The surface this binder covers on its target, D-dopachrome decarboxylase, is mostly helical. One stretch offers a patch of small alanine side chains, another offers a phenylalanine among charged residues, and short loops border the site. The binder is a nanobody, with three variable loops (CDR1, CDR2 and CDR3) on a supporting framework.

Target sequence: MPFVELDTNLPAGRVPAGLEKRLCAATAAILSKPEDRVNVTLRPGLAMAVNGSTDPCAQLIISSIGVVGTAEENRGHSARFFEFLTKEMGLGQDRVPSEAPRRVRE

Starting binder: EVQLVESGGGVVQPGGSLRLSCAASGFTISDYWMYWYRQAAGIERELIATIFTDGITSYVDSVKGRFTISRDNSENTMYLQMNSLRAEDTGLYYCARLSYGSPEYIYWGQGTLVTVSS

Co-folded model of the target and the binder:
């Protein structure tokens, strides 16, 4: 069951309406999971800096219970998530840090 | 104007095959993630297959190994090849394109009906 957190310093009015639902669909497509098994939390208006800059930015954190995929699979997933976020939010890849999800200790 | 028109549905026996088509107009199909959804009576639409801009495909477990999504960029058309059909595959099948930036613009076709019965 994927858990997806999208944090951004964009104000709520500048985040496209319905983004959380579209991110559910995108996550389901990328991870090959049922859309109704995806959990999305969207947090706009945060105080954030990326690479020392407070210019518009975002962070996507994906957590899953169980075994993560191969390194090749994970790289492909990251590229598709970046494509999605760039098109939805107008942010360049340098404004969205590339942090692979970690298996969390029990 | 963005339009999506599904075709190829019909009645088929369990174990049979069908190929669905989704003709797109108003945009270039290879520039967008394209989806197939299905809807059985009384339940919400379910995402079942995706083809990404780079041509890589993704499927939910219930159709993996039986269904194949593909596209023909020269005809601006997406396909769903459905093999080894089962009664639980019965439903209305929609092709879809998500449009970025607005909740109202998942673009849907009208759907094509697939009935799997003996």
């Amino acid at each position: 069951m994927p858990f997806v957190e999208l944090d951004t310093n964009l104000p709520a009015g500048r985040v496209p309406a319905g983004l959380e639902k579209r991110l559910c669909a995108a996550t389901a497509a990328i991870l090959s999971k049922p859309e109704d098994r995806v959990n999305v939390t969207l947090r706009p208006g945060l105080a954030m800096a990326v690479n020392g800059s407070t210019d518009p930015c975002a962070q996507l954190i994906i957590s899953s219970i169980g075994v993560v995929g191969t390194a090749e699979e994970n790289r492909g997933h990251s590229a598709r998530f970046f494509e999605f976020l760039t098109k939805e939010m107008g942010l360049g890849q340098d404004r969205v840090p590339s942090e692979a999800p970690r298996r969390v200790r029990e | 104007e963005v339009q999506l028109v599904e075709s190829g549905g019909g009645v088929v026996q369990p174990g049979g095959s069908l190929r669905l088509s989704c003709a797109a107009s108003g945009f270039t199909i290879s520039d967008y993630w394209m989806y197939w959804y299905r809807q059985a009576a009384g339940i919400e639409r379910e995402l079942i297959a995706t083809i990404f801009t780079d041509g890589i495909t993704s499927y939910v477990d219930s159709v993996k190994g039986r269904f194949t999504i593909s596209r023909d960029n020269s005809e601006n058309t997406m396909y769903l090849q459905m093999n080894s059909l089962r009664a639980e595959d019965t439903g209305l099948y929609y092709c879809a394109r998500l449009s970025y930036g607005s909740p109202e613009y998942i673009y849907w076709g009208q759907g094509t009906l697939v009935t799997v019965s003996s």

Every structure and binding change here comes from a computer model judging predicted interfaces, with nothing measured. Numbering runs sequentially along each chain rather than by an antibody scheme, and residues belong to the binder unless marked as the target's. Each candidate is made from, and compared with, the current lead, initially the starting binder.

Does Y35->V/F52->V/S58->L/P103->K render the binder less effective at binding the target?

Result: Yes, it is predicted to be less effective. In the current lead, F52 of CDR2 rests against target A29, I30 and R80, while S58 hydrogen-bonds to target S32 and the backbone of target A29. Y35 and P103 only graze the surface. Valine offers less packing area than phenylalanine, and leucine has no hydroxyl, so either swap could hurt. The candidate cannot be placed reliably, however, and no single swap can be blamed.

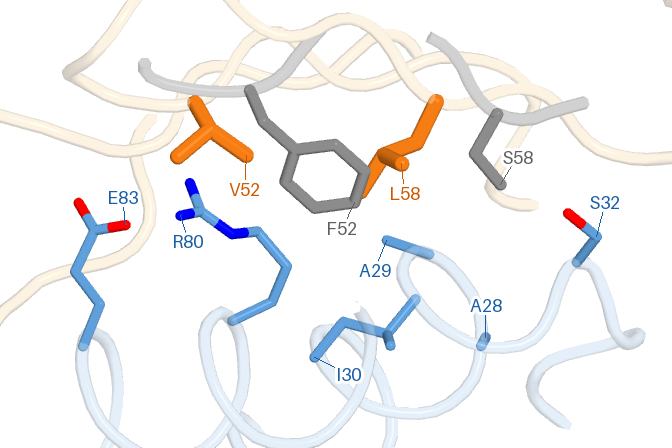
S58->L and F52->V beside target A29, I30, S32 and R80, with old side chains gray, new ones orange and target residues blue. In every panel, a dashed line is a polar contact in that particular model; the text follows the consensus of the predictions, so the two can differ.

Quick check on W33->R/I56->F/Y100->H/P103->F: gain, loss, or wash?

Result: A large predicted loss. W33 in CDR1 spans target A26, I30, R80, E83 and F84, with a hydrogen bond to that glutamate. Y100 in CDR3 lies against target F84, K87 and E88. I56 leans on target R80, and P103 makes little contact. No dependable structure emerges, but replacing two well-packed aromatics with more polar side chains is a plausible cause.

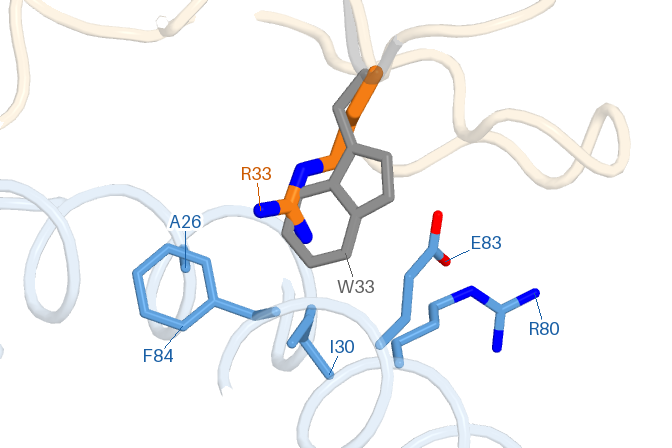
W33->R overlaid on the current lead's pose, among target A26, I30, R80, E83 and F84.

If we make T53->H/D54->W/Y59->L/P103->Y, do we lose affinity?

Result: Yes, predicted affinity falls sharply. T53 hydrogen-bonds to target E83, and D54 forms a salt bridge with target R80, whereas Y59 and P103 are peripheral. Tryptophan cannot supply the aspartate's charge, and histidine has a different reach from threonine. Disrupting this polar pair in CDR2 may explain the drop, though the new arrangement is uncertain.

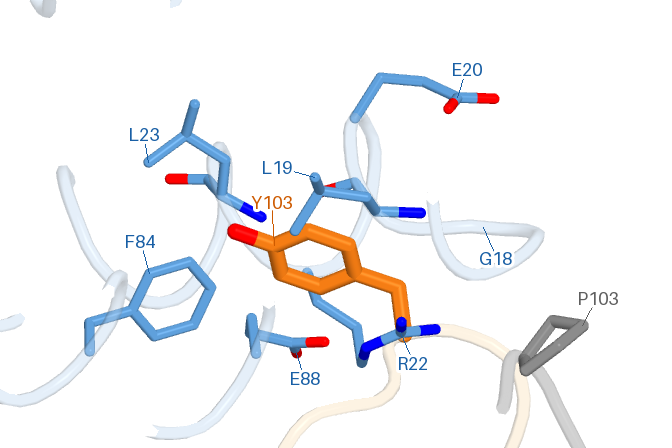
P103->Y overlaid on the current lead's pose, near target G18, R22, F84 and E88.

Does T50->N make the binder less effective?

Result: No, it is modelled as about equally effective. Asparagine at this CDR2 position sits against target A29, as threonine does. Elsewhere I56 loses its packing with target R80, with little net effect. The current lead stays.

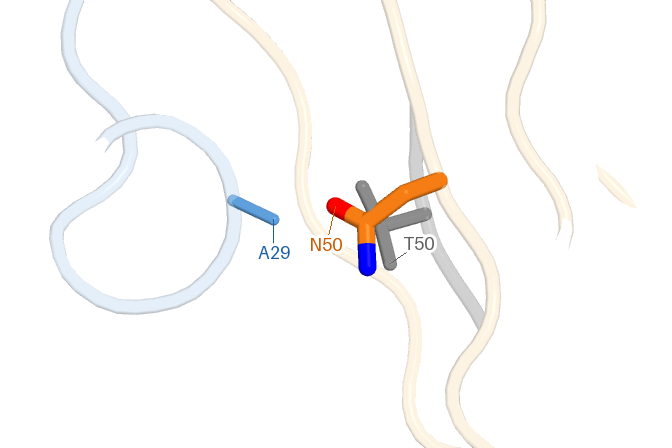
T50->N next to target A29.

How about P103->I: gain, loss, or wash?

Result: A predicted wash, so proline stays. P103 in CDR3 brushes target A17 and R22, and isoleucine brushes only the alanine. Neither side chain seems to engage the target enough to matter here.

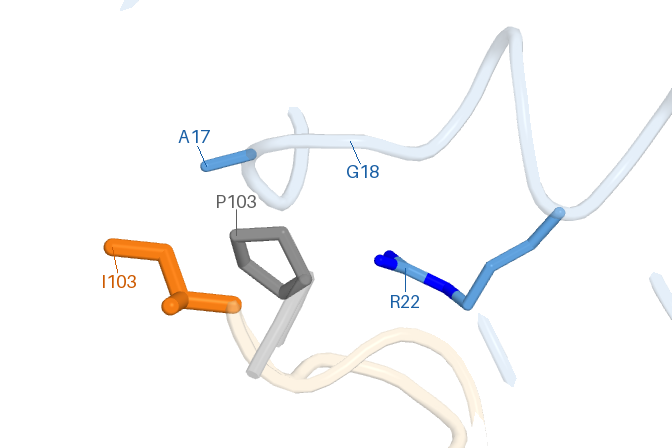
P103->I with target A17, G18 and R22.

If we make T50->I, do we lose affinity?

Result: No, computed affinity rises greatly, and this candidate becomes the current lead. Both side chains contact target A29, and the fully nonpolar isoleucine may suit that methyl group better than threonine or asparagine does. Still, it finds no new partner, and W33 loses its packing with target F84, so the contacts do not explain the size of the gain.

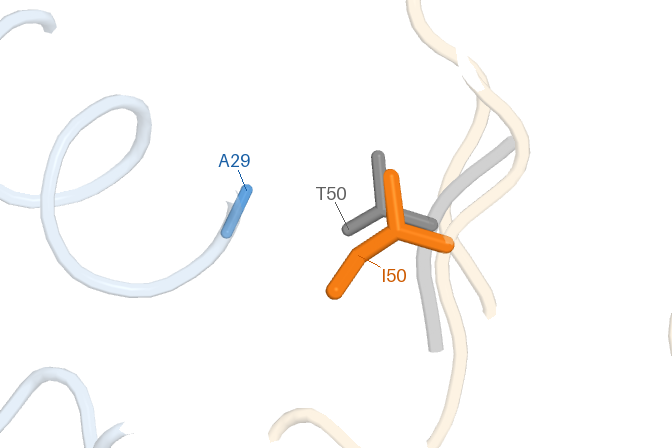
T50->I next to target A29.

Does T53->E/I56->E/L98->D/S99->W leave the binder less effective?

Result: Yes, far less effective in the model, which finds no trustworthy placement. Glutamate at 53 would face target E83 with a like charge, replacing a hydrogen bond. Aspartate at 98 would put a charge where leucine nestles against target R22 and F84. I56 only skims target R80, and S99 bonds to target R22 through its backbone, where tryptophan adds considerable bulk. These effects cannot be separated.

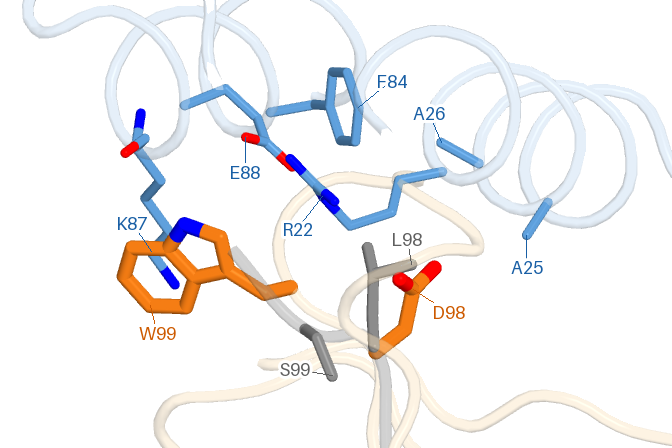
S99->W and L98->D overlaid on the current lead's pose, with target R22, A25, A26 and F84.

Is T53->K a gain, a loss, or a wash?

Result: A large computed loss. Lysine trades threonine's hydrogen bond for packing and a salt bridge with target E83, and W33 regains contact with target F84. But the new positive charge also lands near target K87. That repulsion may outweigh the benefits, which is why a salt bridge should be judged together with its neighbours.

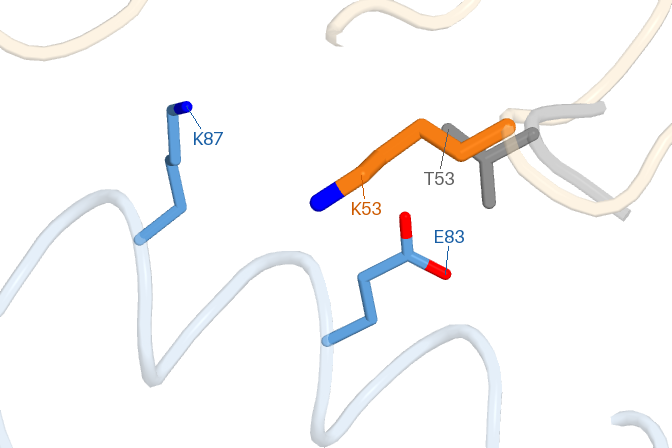
T53->K with target E83 and K87.

Does making D31->S/T53->S/P103->K/Y105->P cost us affinity?

Result: Yes, expected affinity drops steeply. In the current lead, Y105 of CDR3 covers target K21, R22 and A25 and hydrogen-bonds to target E35. Proline removes the aromatic ring and hydroxyl and constrains the loop. Serines could in principle preserve the D31 backbone bond to target K87 and the T53 bond to target E83, while P103 has little contact to lose. Y105->P is thus a suspect, but with four swaps and no reliable structure it remains only that.

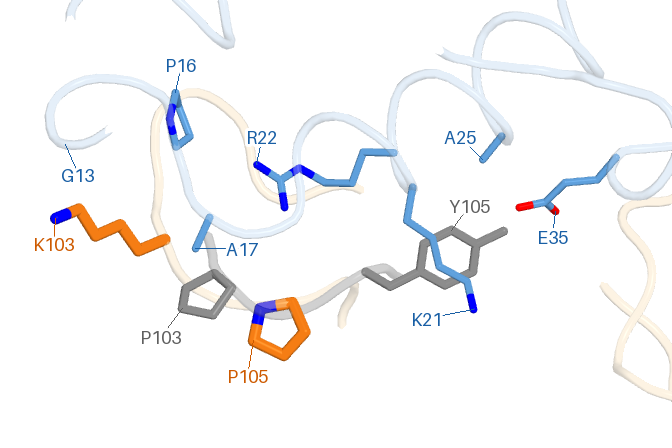
Y105->P and P103->K near target A17, K21, R22, A25 and E35.

Does S99->A render the binder less effective?

Result: Yes, it is predicted to be much less effective. This CDR3 residue hydrogen-bonds to target R22 through its backbone, and alanine keeps that bond. The contacts leave the loss unexplained.

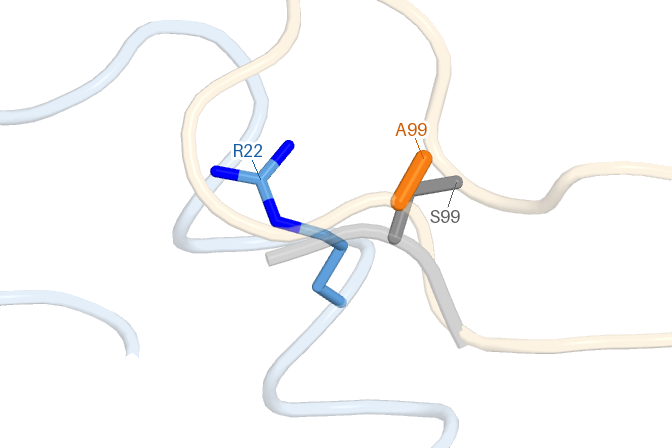
S99->A beside target R22.

Quick check on D54->Y/I56->Q/S102->E/P103->D: gain, loss, or wash?

Result: A heavy predicted loss, with no clear binding arrangement. Tyrosine cannot keep the D54 salt bridge to target R80, a residue that I56 touches lightly. S102 bonds through its backbone to target R22, and P103 lies close by. Two acids near that arginine might look attractive, but any benefit fails to rescue the combination.

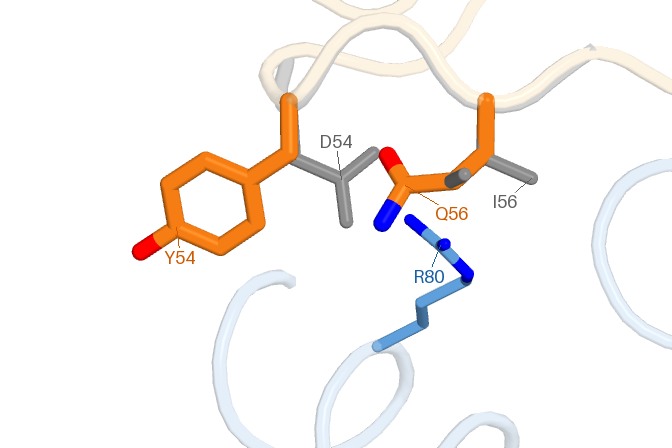
D54->Y and I56->Q overlaid on the current lead's pose, beside target R80.

If we make I106->F, do we lose affinity?

Result: Yes, modelled affinity falls. At this CDR3 position, phenylalanine makes only glancing contact with target A25, just as isoleucine does. Meanwhile the backbone bond from S99 to target R22 disappears. The larger ring may disturb the loop without earning any packing in return.

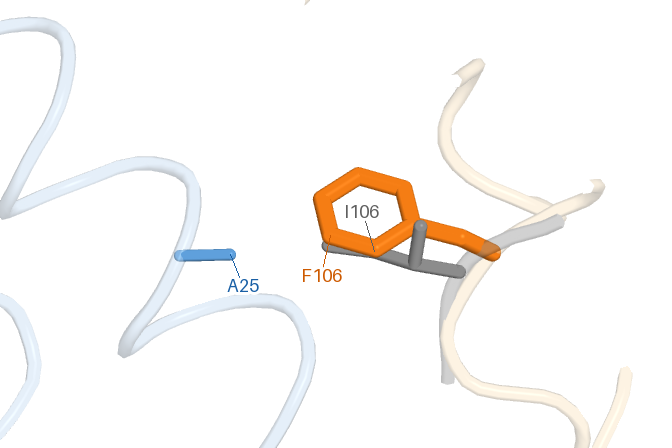
I106->F beside target A25.

Is the binder less effective with F52->M?

Result: Yes, far less effective by prediction. Methionine is hydrophobic too, but it is flexible and lacks the flat face that F52 presents to target A29, I30 and R80. Shape probably matters here, although the candidate's own contacts cannot be assigned with confidence.

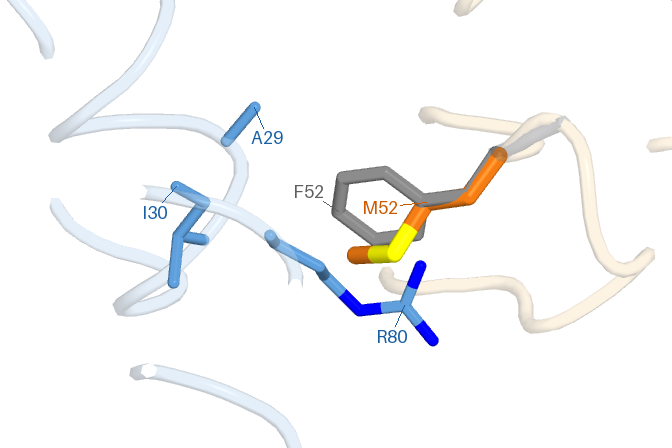
F52->M overlaid on the current lead's pose, with target A29, I30 and R80.

What of I50->T/S99->A/P103->K/I106->F: gain, loss, or wash?

Result: A predicted gain, and all four swaps carry forward into the current lead. F106 now packs against target A25, and W33 recovers target F84. T50 still meets target A29, A99 keeps the backbone bond to target R22, and K103 just grazes target A17. In exchange, G101 loses its backbone bond to target E88, and Y105 gives up its packing with target A25 and its bond to target E35.

Separately, S99->A and I106->F each hurt, and I50->T undoes an earlier improvement. The swaps therefore seem to depend on one another, perhaps through a resettling of CDR3, and none can take the credit alone.

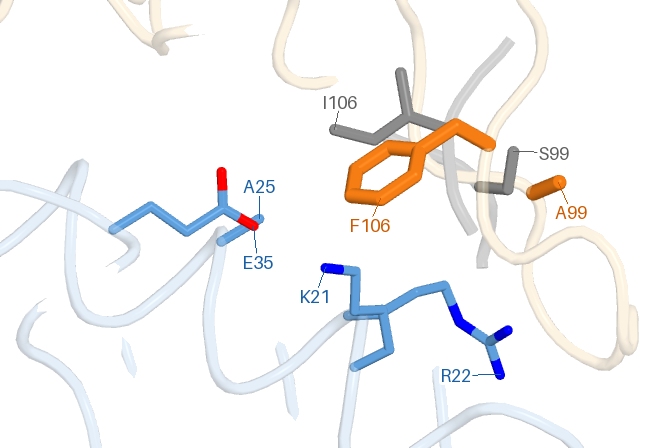
S99->A and I106->F with target K21, R22, A25 and E35.

Do we give up affinity by making G101->I?

Result: Yes, predicted affinity falls. Glycine in CDR3 only skirts target P16, A17, R22 and E88, whereas isoleucine packs against target P16 and E88 and restores the backbone bond to the latter. In the framework, L47 gains packing with target A29 while Y37 loses packing with target E35. These mostly added contacts do not account for the decline, so perhaps the loop needs glycine's backbone freedom.

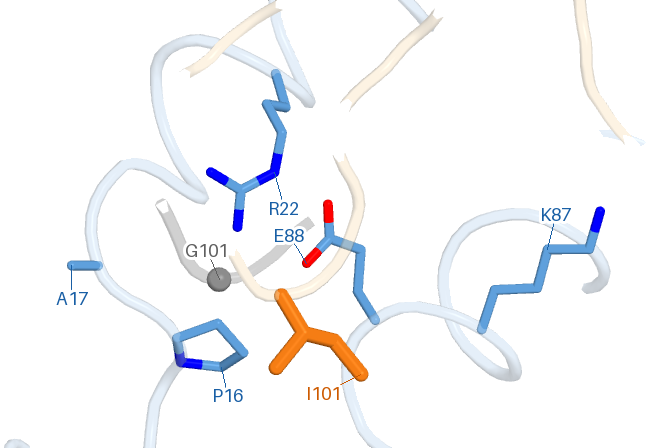
G101->I among target P16, A17, R22, K87 and E88.

Does F52->E render the binder less effective?

Result: Yes, it is computed to be far less effective, and its position on the target is unresolved. Glutamate might pair with target R80, but it would also bring a charge against nonpolar target A29 and I30. As with methionine, losing the aromatic ring is a likely cause.

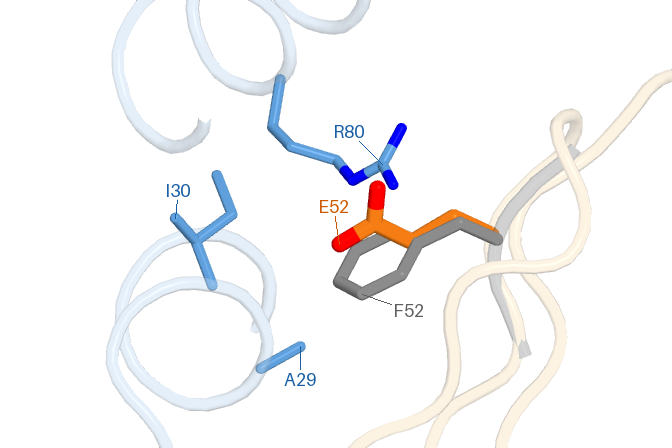
F52->E overlaid on the current lead's pose, with target A29, I30 and R80.

The best design overall is the starting binder with S99->A/P103->K/I106->F, position 50 having returned to threonine. It is predicted to bind far better than the start, with moderate confidence in the modelled interface.

Final binder: EVQLVESGGGVVQPGGSLRLSCAASGFTISDYWMYWYRQAAGIERELIATIFTDGITSYVDSVKGRFTISRDNSENTMYLQMNSLRAEDTGLYYCARLAYGSKEYFYWGQGTLVTVSS

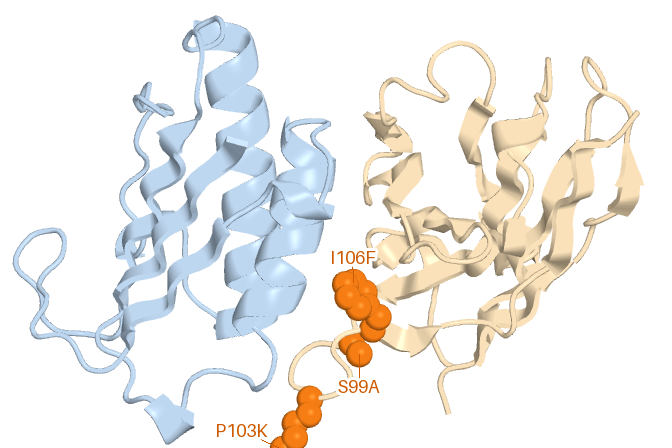
The whole final complex, with the target pale blue, the binder pale orange and side chains that differ from the start as orange spheres.

So what does this target want from a binder? The predictions favor aromatic side chains against its helices: W33 across both stretches, F52 on target A29, I30 and R80, and Y100 on target F84, K87 and E88. Of these, only F52 is tested by single swaps. Around them, the predictions favor short polar partners, with T53 for target E83, D54 for target R80 and S58 for target S32. Position 50, facing target A29, accepts threonine, asparagine or isoleucine, with isoleucine preferred alongside the starting CDR3.

In CDR3, the favored design has nonpolar L98 against target R22 and F84, backbone bonds from A99 and S102 to that arginine, and Y105 against target G18 and K21. F106 covers target A25, but is favored only in company with T50, A99 and K103. The predictions argue against trading away the ring at 52, placing lysine at 53 near target K87, substituting bulky isoleucine for G101, and replacing several established contacts at once.